The target was a phage protein.

Target sequence: MRNAKEELLLALKNTNSEVKCIKIEFGYYGDKKVWVLPLGYTEEDIGDFLNNLDFEYDSGYGGQLLYGNVWFADGTWLERGEYDGAEWWEYKATPAIPEECRTINGEVDNTLRLN

Starting nanobody sequence: QVQLVESGGGLVQPGGSLRLSCAASGFSVSSNLLYDMGWFRQAPGQGLEAVAAIDGLLGDTYYADSVKGRFTISRDNSKNTLYLQMNSLRAEDTAVYYCAASDYLKSRGRGGYNYWGQGTLVTVSS

A model of the two together, with the target as the first chain:
Amino acid sequence: MRNAKEELLLALKNTNSEVKCIKIEFGYYGDKKVWVLPLGYTEEDIGDFLNNLDFEYDSGYGGQLLYGNVWFADGTWLERGEYDGAEWWEYKATPAIPEECRTINGEVDNTLRLN
Amino acid sequence: QVQLVESGGGLVQPGGSLRLSCAASGFSVSSNLLYDMGWFRQAPGQGLEAVAAIDGLLGDTYYADSVKGRFTISRDNSKNTLYLQMNSLRAEDTAVYYCAASDYLKSRGRGGYNYWGQGTLVTVSS
């Protein structure tokens, strides 16, 4: 059993990024609850949002129950990972464009080129 | 937006006690959204030393070895206030004491904390 609020707060502490907004869904298909921390949220919004998440759930058995995203101000985000009945928050970023995609033989090519 | 204000410093003889308070303001109605908080100190001519901290999520506490058994950190969530009970004070405890806090929704600043108070002076001398 896991507390949804504590799980989220631990993930936020470990990520150390400024939160822009959050959307969370909880439950089984056809019986889901949705909570949002909106863009431009106030401290009252934070309190209400976190109070709604103060519940226990089974994160290790059955299907995935907790869905959603945390969007950070720097364009990175958290999303839910799932594997073999377990679920957790995962940190994500747009992968950097590798040098191989920007140069050919050490020179910048001003024409589009696909490998 | 968040302000931390320390109080309770002063002059005390060796072996004496003081209780420092740190009032947090600029938060909404609920102190249950508080932040990891801690006490730091800086003696004249010295660097900043972590003294004690309390984890707002797990409730775990940390103490510097130099203060273990003598100092106790605590929080009053209903008053949004952090305390440091300092017993068996020694001359080497003389310093400016700072309160610090972090916000779960923001990136942490230097030392792992977003917000810092102005400090309160504690002087331990005969």

All structures and effects on binding were computed, not measured.

For the K106Q variant, the predicted strength of binding shrank relative to the starting design. Binder K106, in CDR3, had only grazed target N16, S17 and E18, and the variant could not be placed on the target with confidence. Lost attraction to acidic E18 was a possible but uncertain cause, and K106 was retained.

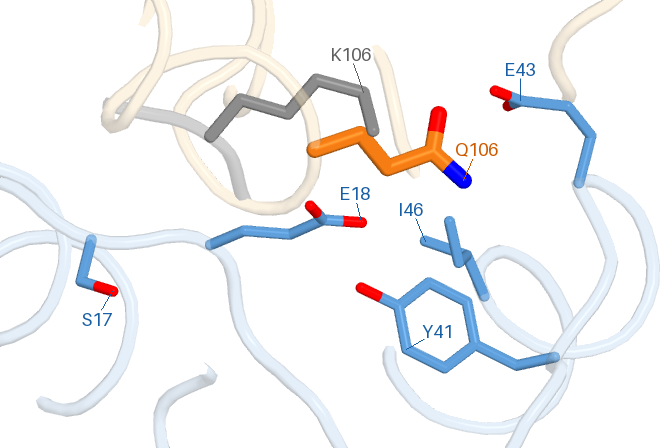
The K106Q swap is shown with target S17, E18, Y41, E43 and I46, with the old side chain gray, the new one orange and target residues blue. In every panel, a dashed line is a polar contact in that particular model; a bond that most other predictions lack is treated as absent in the text.

Predicted affinity for the S28L variant stayed about the same. In CDR1, S28 had lightly touched target E43, whereas leucine lay against E44. A nonpolar side chain probably gained little from this acidic surface, and the starting design remained the best so far.

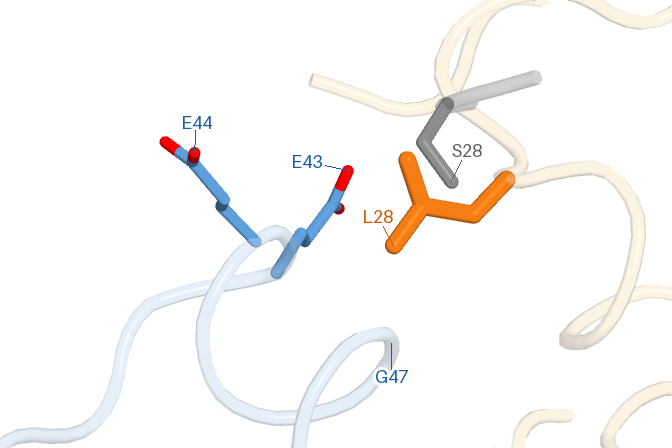
The S28L swap is shown with target E43, E44 and G47, with the old binder laid onto the new pose.

The S107P variant outperformed the starting design in the predictions and was carried forward. Serine at this CDR3 position had contacted target S17, while proline spanned N16, S17 and E18. Binder Y35 also gained a hydrogen bond to target E43, although binder R108 stopped packing against N16. The proline ring may have stiffened CDR3 in a shape that suited this target loop.

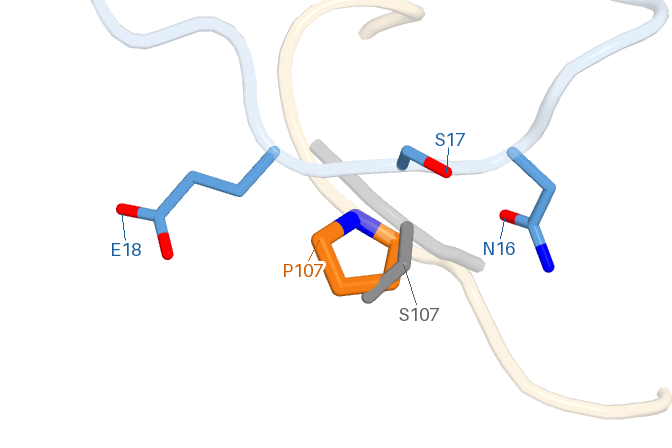
The S107P swap is shown with target N16, S17 and E18.

The binder with L34I and K106T was expected to bind less avidly than the best design so far, and neither swap was kept. Position 34, in CDR1, lost a light contact with target I46, and position 106 no longer reached E18. Binder F27, L33 and R108 gained packing, but S30 and Y35 lost hydrogen bonds and Y104 lost contact with target L12. The cost could not be assigned to either swap alone.

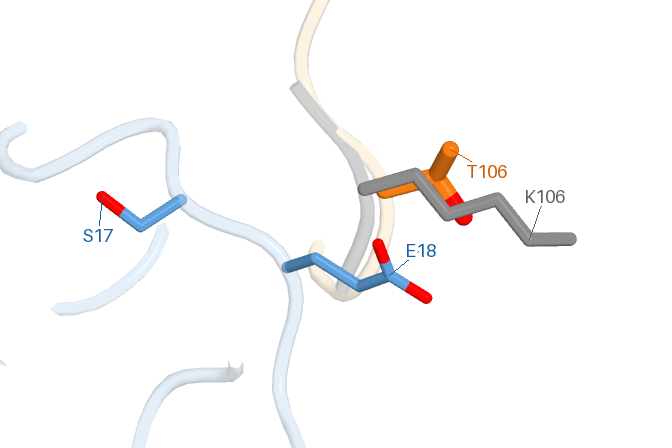
The K106T swap is shown with target S17 and E18.

For the D55R variant, the modelled strength of binding fell. D55, in CDR2, had formed a salt bridge with target K13, and arginine instead put a positive charge beside that lysine. Exchanging attraction for repulsion likely explained the loss, and D55 stayed.

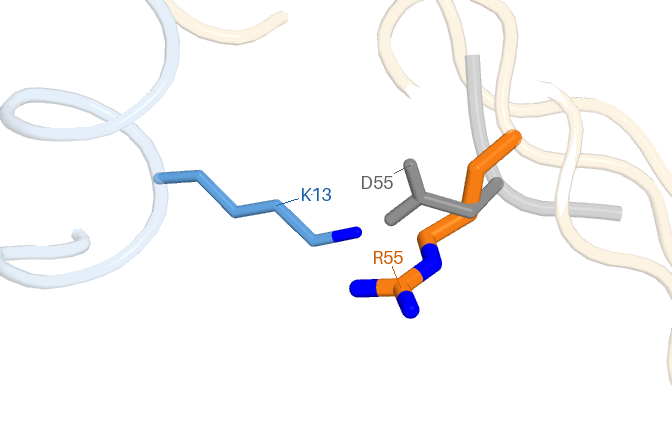
The D55R swap is shown with target K13.

Predicted affinity for the L57F variant went down, and leucine was retained. Both side chains at this CDR2 position rested on E6, L9 and L10 of a target helix, and binder R108 regained packing against N16. The contacts did not explain the decline, though the rigid ring may have fitted the helix less well.

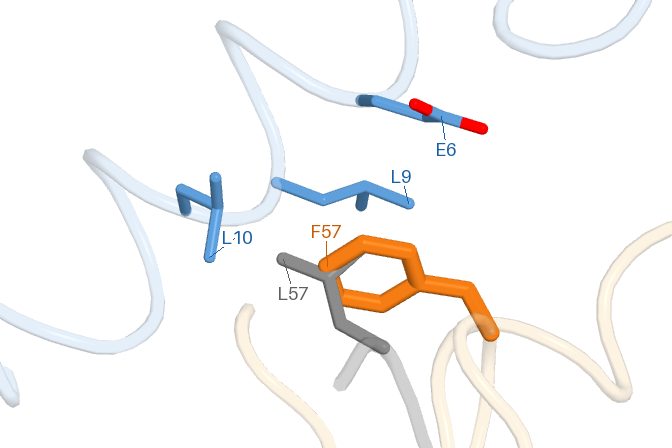
The L57F swap is shown with target E6, L9 and L10.

The L33H variant roughly matched the best design so far in the predictions and was not adopted. L33, in CDR1, had brushed target K5, E6 and L9, while histidine brushed only K5 and L9. Binder R108 again packed against target N16. Position 33 appeared too peripheral for the added polarity to matter.

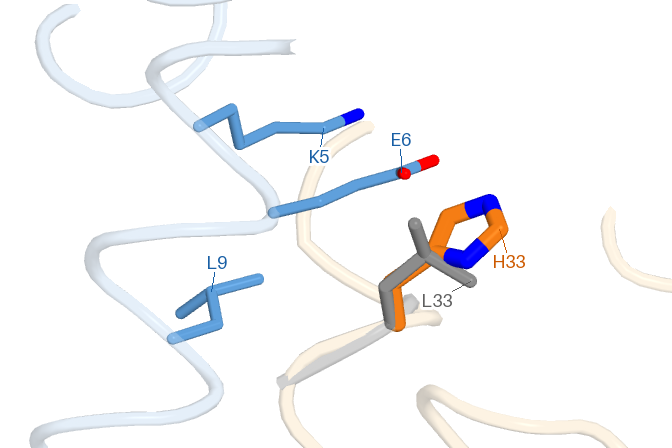
The L33H swap is shown with target K5, E6 and L9.

The binder with L58F and L105F was expected to bind more avidly than the best design so far, and both swaps were kept. In CDR2, position 58 went from skimming target K13 to packing against L10. In CDR3, L105 had contacted target V19, Y41 and I46. F105 preserved the backbone hydrogen bond with V19 and lay among L12, V19, L37, I46 and L50. Binder S30 gained a hydrogen bond to target N51, and binder R108 packed against N16. Fuller coverage of nonpolar surface plausibly helped, but neither swap was tested alone.

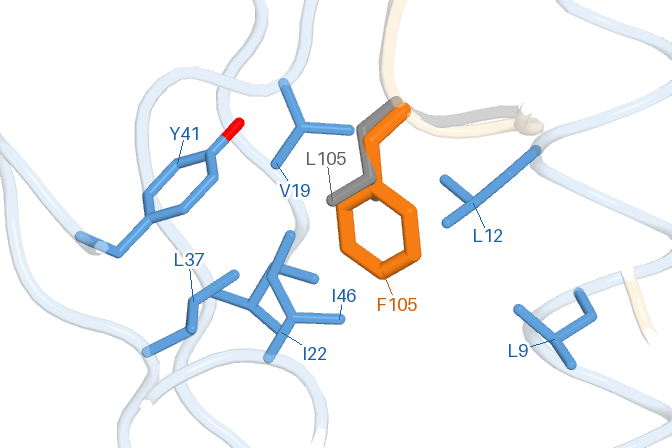
The L105F swap is shown with target L9, L12, V19, I22, L37, Y41 and I46.

For the variant with S28G and S31K, both in CDR1, the computed strength of binding held about level. G28 made backbone hydrogen bonds with target E43 and G47, which serine had only grazed, and position 31 shifted its faint contact from L50 to N51. These gains may have been offset as binder S30 lost its bond to N51 and P107 its packing against N16. Neither swap was kept.

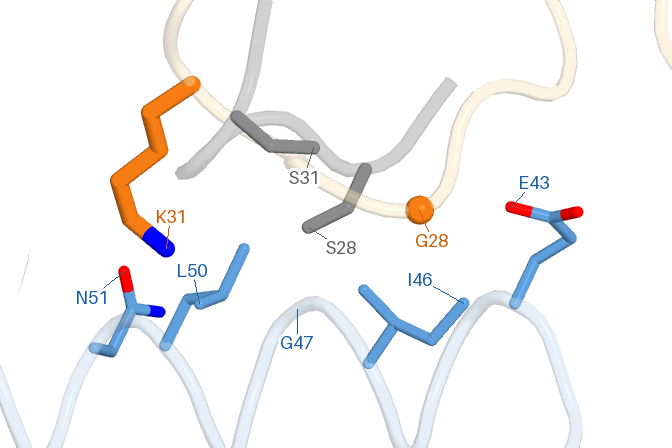
The S28G and S31K swaps are shown with target E43, I46, G47, L50 and N51.

Predicted affinity for the F105R variant was essentially unchanged. Arginine kept the backbone hydrogen bond with target V19, packed against V19 and Y41, and formed a salt bridge with E43. Binder S31 also bonded to E43 and binder D103 no longer sat near that like charge, while S30 lost its bond to target N51. Better charge pairing seemingly made up for reduced nonpolar contact. F105 remained in place.

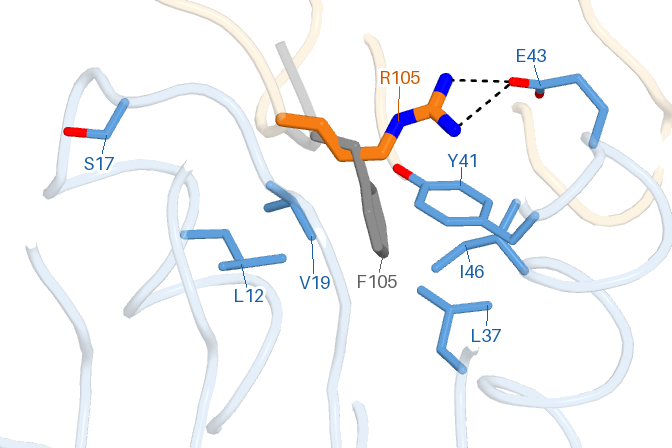
The F105R swap is shown with target L12, S17, V19, L37, Y41, E43 and I46.

The D36Y variant underperformed the best design so far by a large predicted margin and was dropped. D36, in CDR1, had formed a salt bridge with target K13, whereas tyrosine found no stable contact. Binder L57 also came away from target L10. As at position 55, an acidic partner for K13 appeared important, and the bulky ring may have disturbed nearby packing.

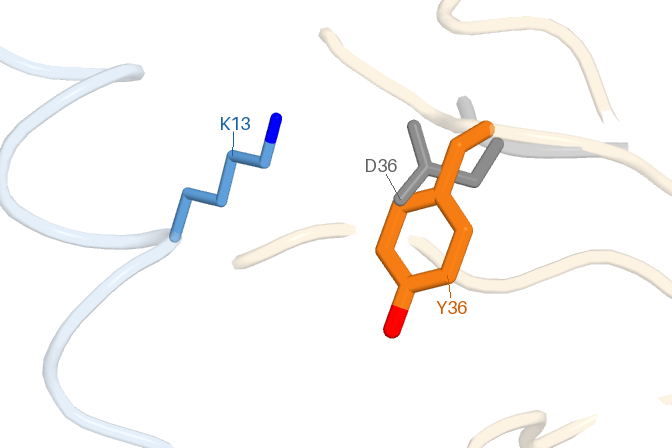
The D36Y swap is shown with target K13.

The binder with D55E was expected to bind about as avidly as the best design so far. Glutamate preserved the salt bridge with target K13. Together with D55R, this suggested that charge mattered more here than side-chain length. Aspartate was retained.

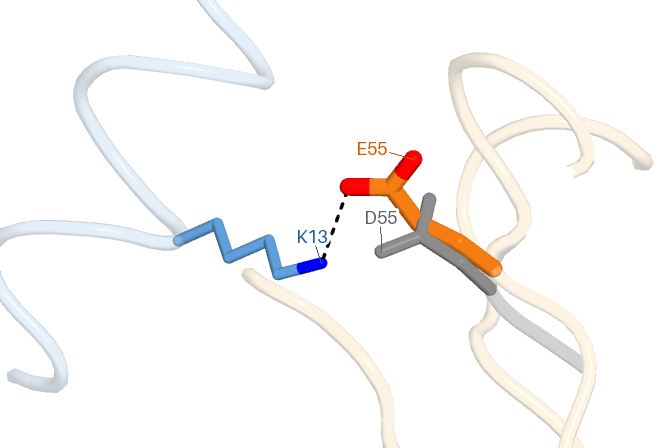
The D55E swap is shown with target K13.

For the variant with S30G and K106N, the predicted strength of binding shrank sharply, and both swaps were discarded. G30 lost the serine's hydrogen bond to target N51. K106 had lightly touched target N16, S17, E18 and E43, while asparagine reached only E18. Every variant lacking K106 had fared worse, consistent with a useful positive charge near these glutamates, although S30G could have contributed here.

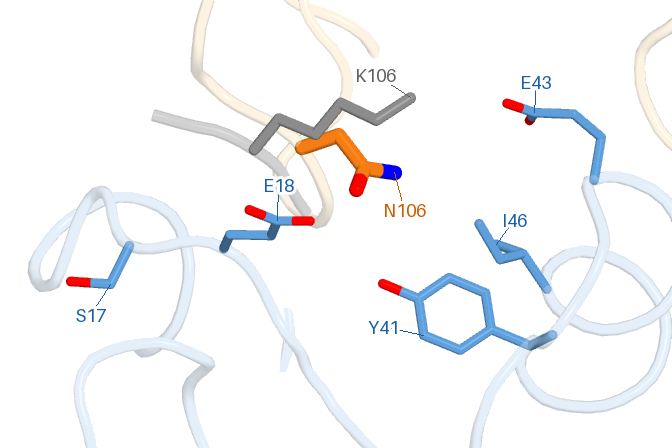
The K106N swap is shown with target S17, E18, Y41, E43 and I46.

Predicted affinity for the S102R variant went up, making it the best design so far. S102, in CDR3, had made no lasting contact. Arginine lay along target K13 and hydrogen-bonded to the backbones of K13 and T15. Its reach to the end of the helix apparently outweighed the loss of contact between binder F105 and target L50.

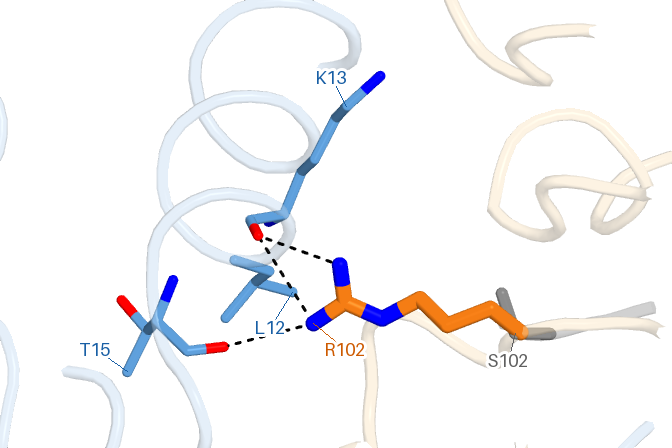
The S102R swap is shown with target L12, K13 and T15.

The R102I variant fell short of the best design so far in the predictions and was not kept. Isoleucine made none of arginine's contacts with target K13 and T15, presumably because it was shorter and its side chain could not donate hydrogen bonds. Binder F105 regained target L50, but binder L57, Y104 and P107 lost packing against E6, L12 and N16, respectively.

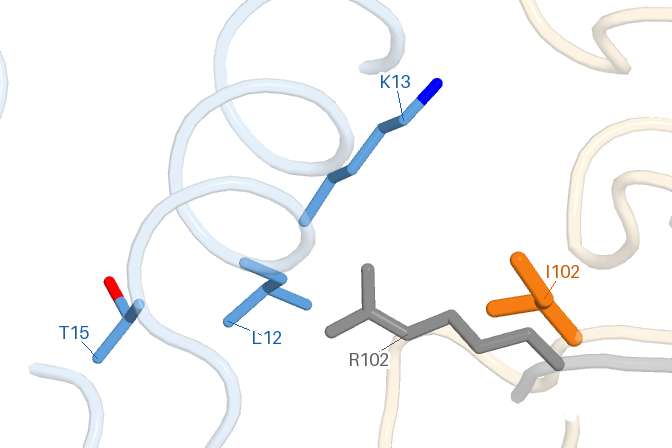
The R102I swap is shown with target L12, K13 and T15.

The binder with R102W was expected to bind about as avidly as the best design so far, and R102 stayed. Tryptophan packed against target K13 without arginine's hydrogen bonds. Binder L34 gained contact with target L50, while binder R108 lost its bond to the K13 backbone. Across the residues tried at 102, being large enough to reach K13 seemed to matter most.

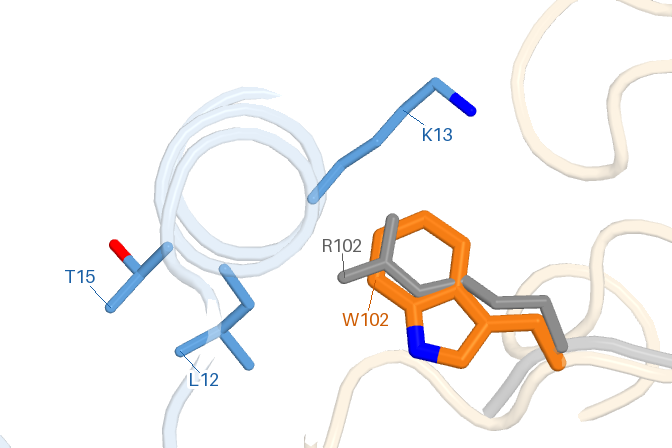
The R102W swap is shown with target L12, K13 and T15.

For the L34A variant, the modelled strength of binding grew, and the swap was carried forward. Leucine had only skimmed target L9 and I46, yet alanine packed against L9. Binder F58 gained packing and Y104 a hydrogen bond with target K13, while F105 exchanged contact with target Y41 for L50. Removing bulk may have let the surrounding loops settle closer.

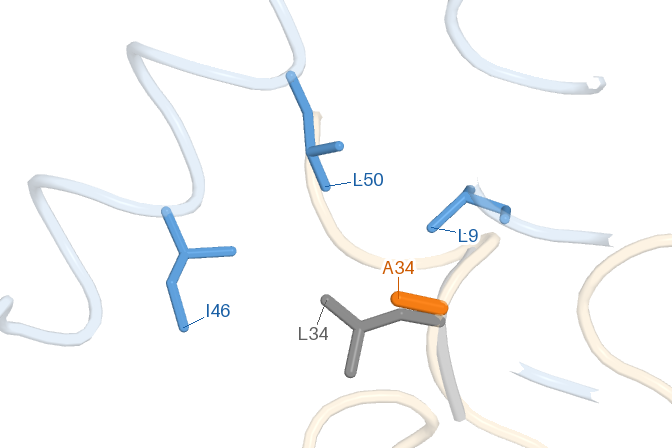
The L34A swap is shown with target L9, I46 and L50.

Predicted affinity for the P107Y variant went down, and proline was retained. Tyrosine contacted target N16 but gave up S17 and E18, and binder R102 lost its hold on K13 and T15. As with serine at this position, the result suggested that proline better supported the shape of CDR3.

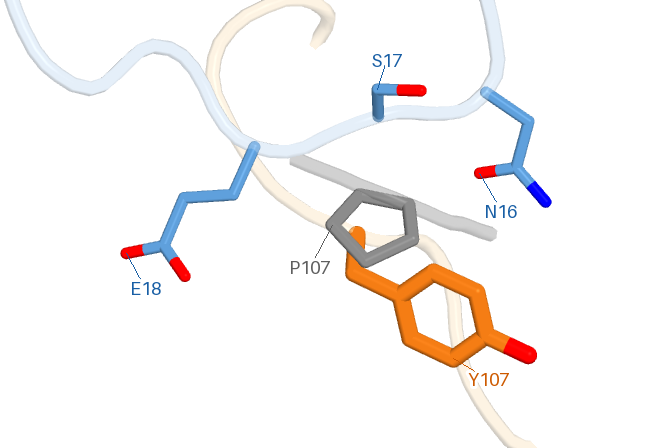
The P107Y swap is shown with target N16, S17 and E18.

The best design overall carried L34A, L58F, S102R, L105F and S107P. It ranked far above the starting design in the predictions, and its interface was modelled with confidence.

Final nanobody sequence: QVQLVESGGGLVQPGGSLRLSCAASGFSVSSNLAYDMGWFRQAPGQGLEAVAAIDGLFGDTYYADSVKGRFTISRDNSKNTLYLQMNSLRAEDTAVYYCAARDYFKPRGRGGYNYWGQGTLVTVSS

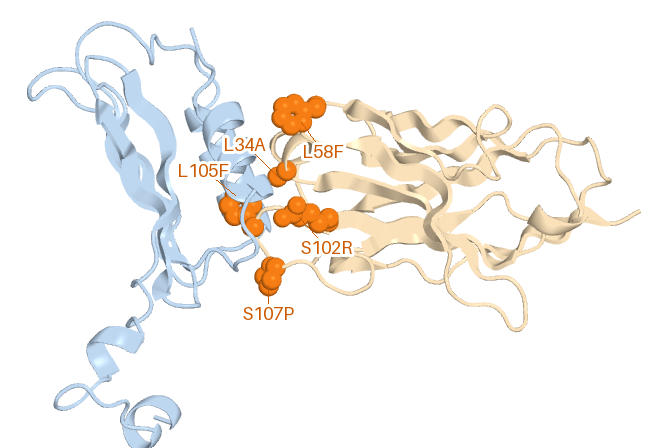
The whole final complex is shown with the target pale blue, the binder pale orange and the side chains that differ from the start as orange spheres.

The predictions favored a binder that surrounded target K13, with acidic side chains at binder positions 36 and 55, a long or large residue such as arginine or tryptophan at 102, and Y104 alongside. On the adjoining helix face at target L9 and L10, they favored a small residue at binder position 34 and leucine at 57. Phenylalanines at 58 and 105 were favored as a pair. Position 105 held the backbone of target V19 and could either cover the nearby nonpolar patch with a ring or pair with E43 through arginine. Along the target loop from N16 to E18, the preferred binder residues were proline at 107 and lysine at 106, which formed a salt bridge with E18 in the final model. Binder positions 28, 31 and 33 tolerated the swaps tried. The changes to avoid were removing either acidic partner of K13, replacing K106, placing a short side chain at 102, and introducing phenylalanine at 57 or tyrosine at 107.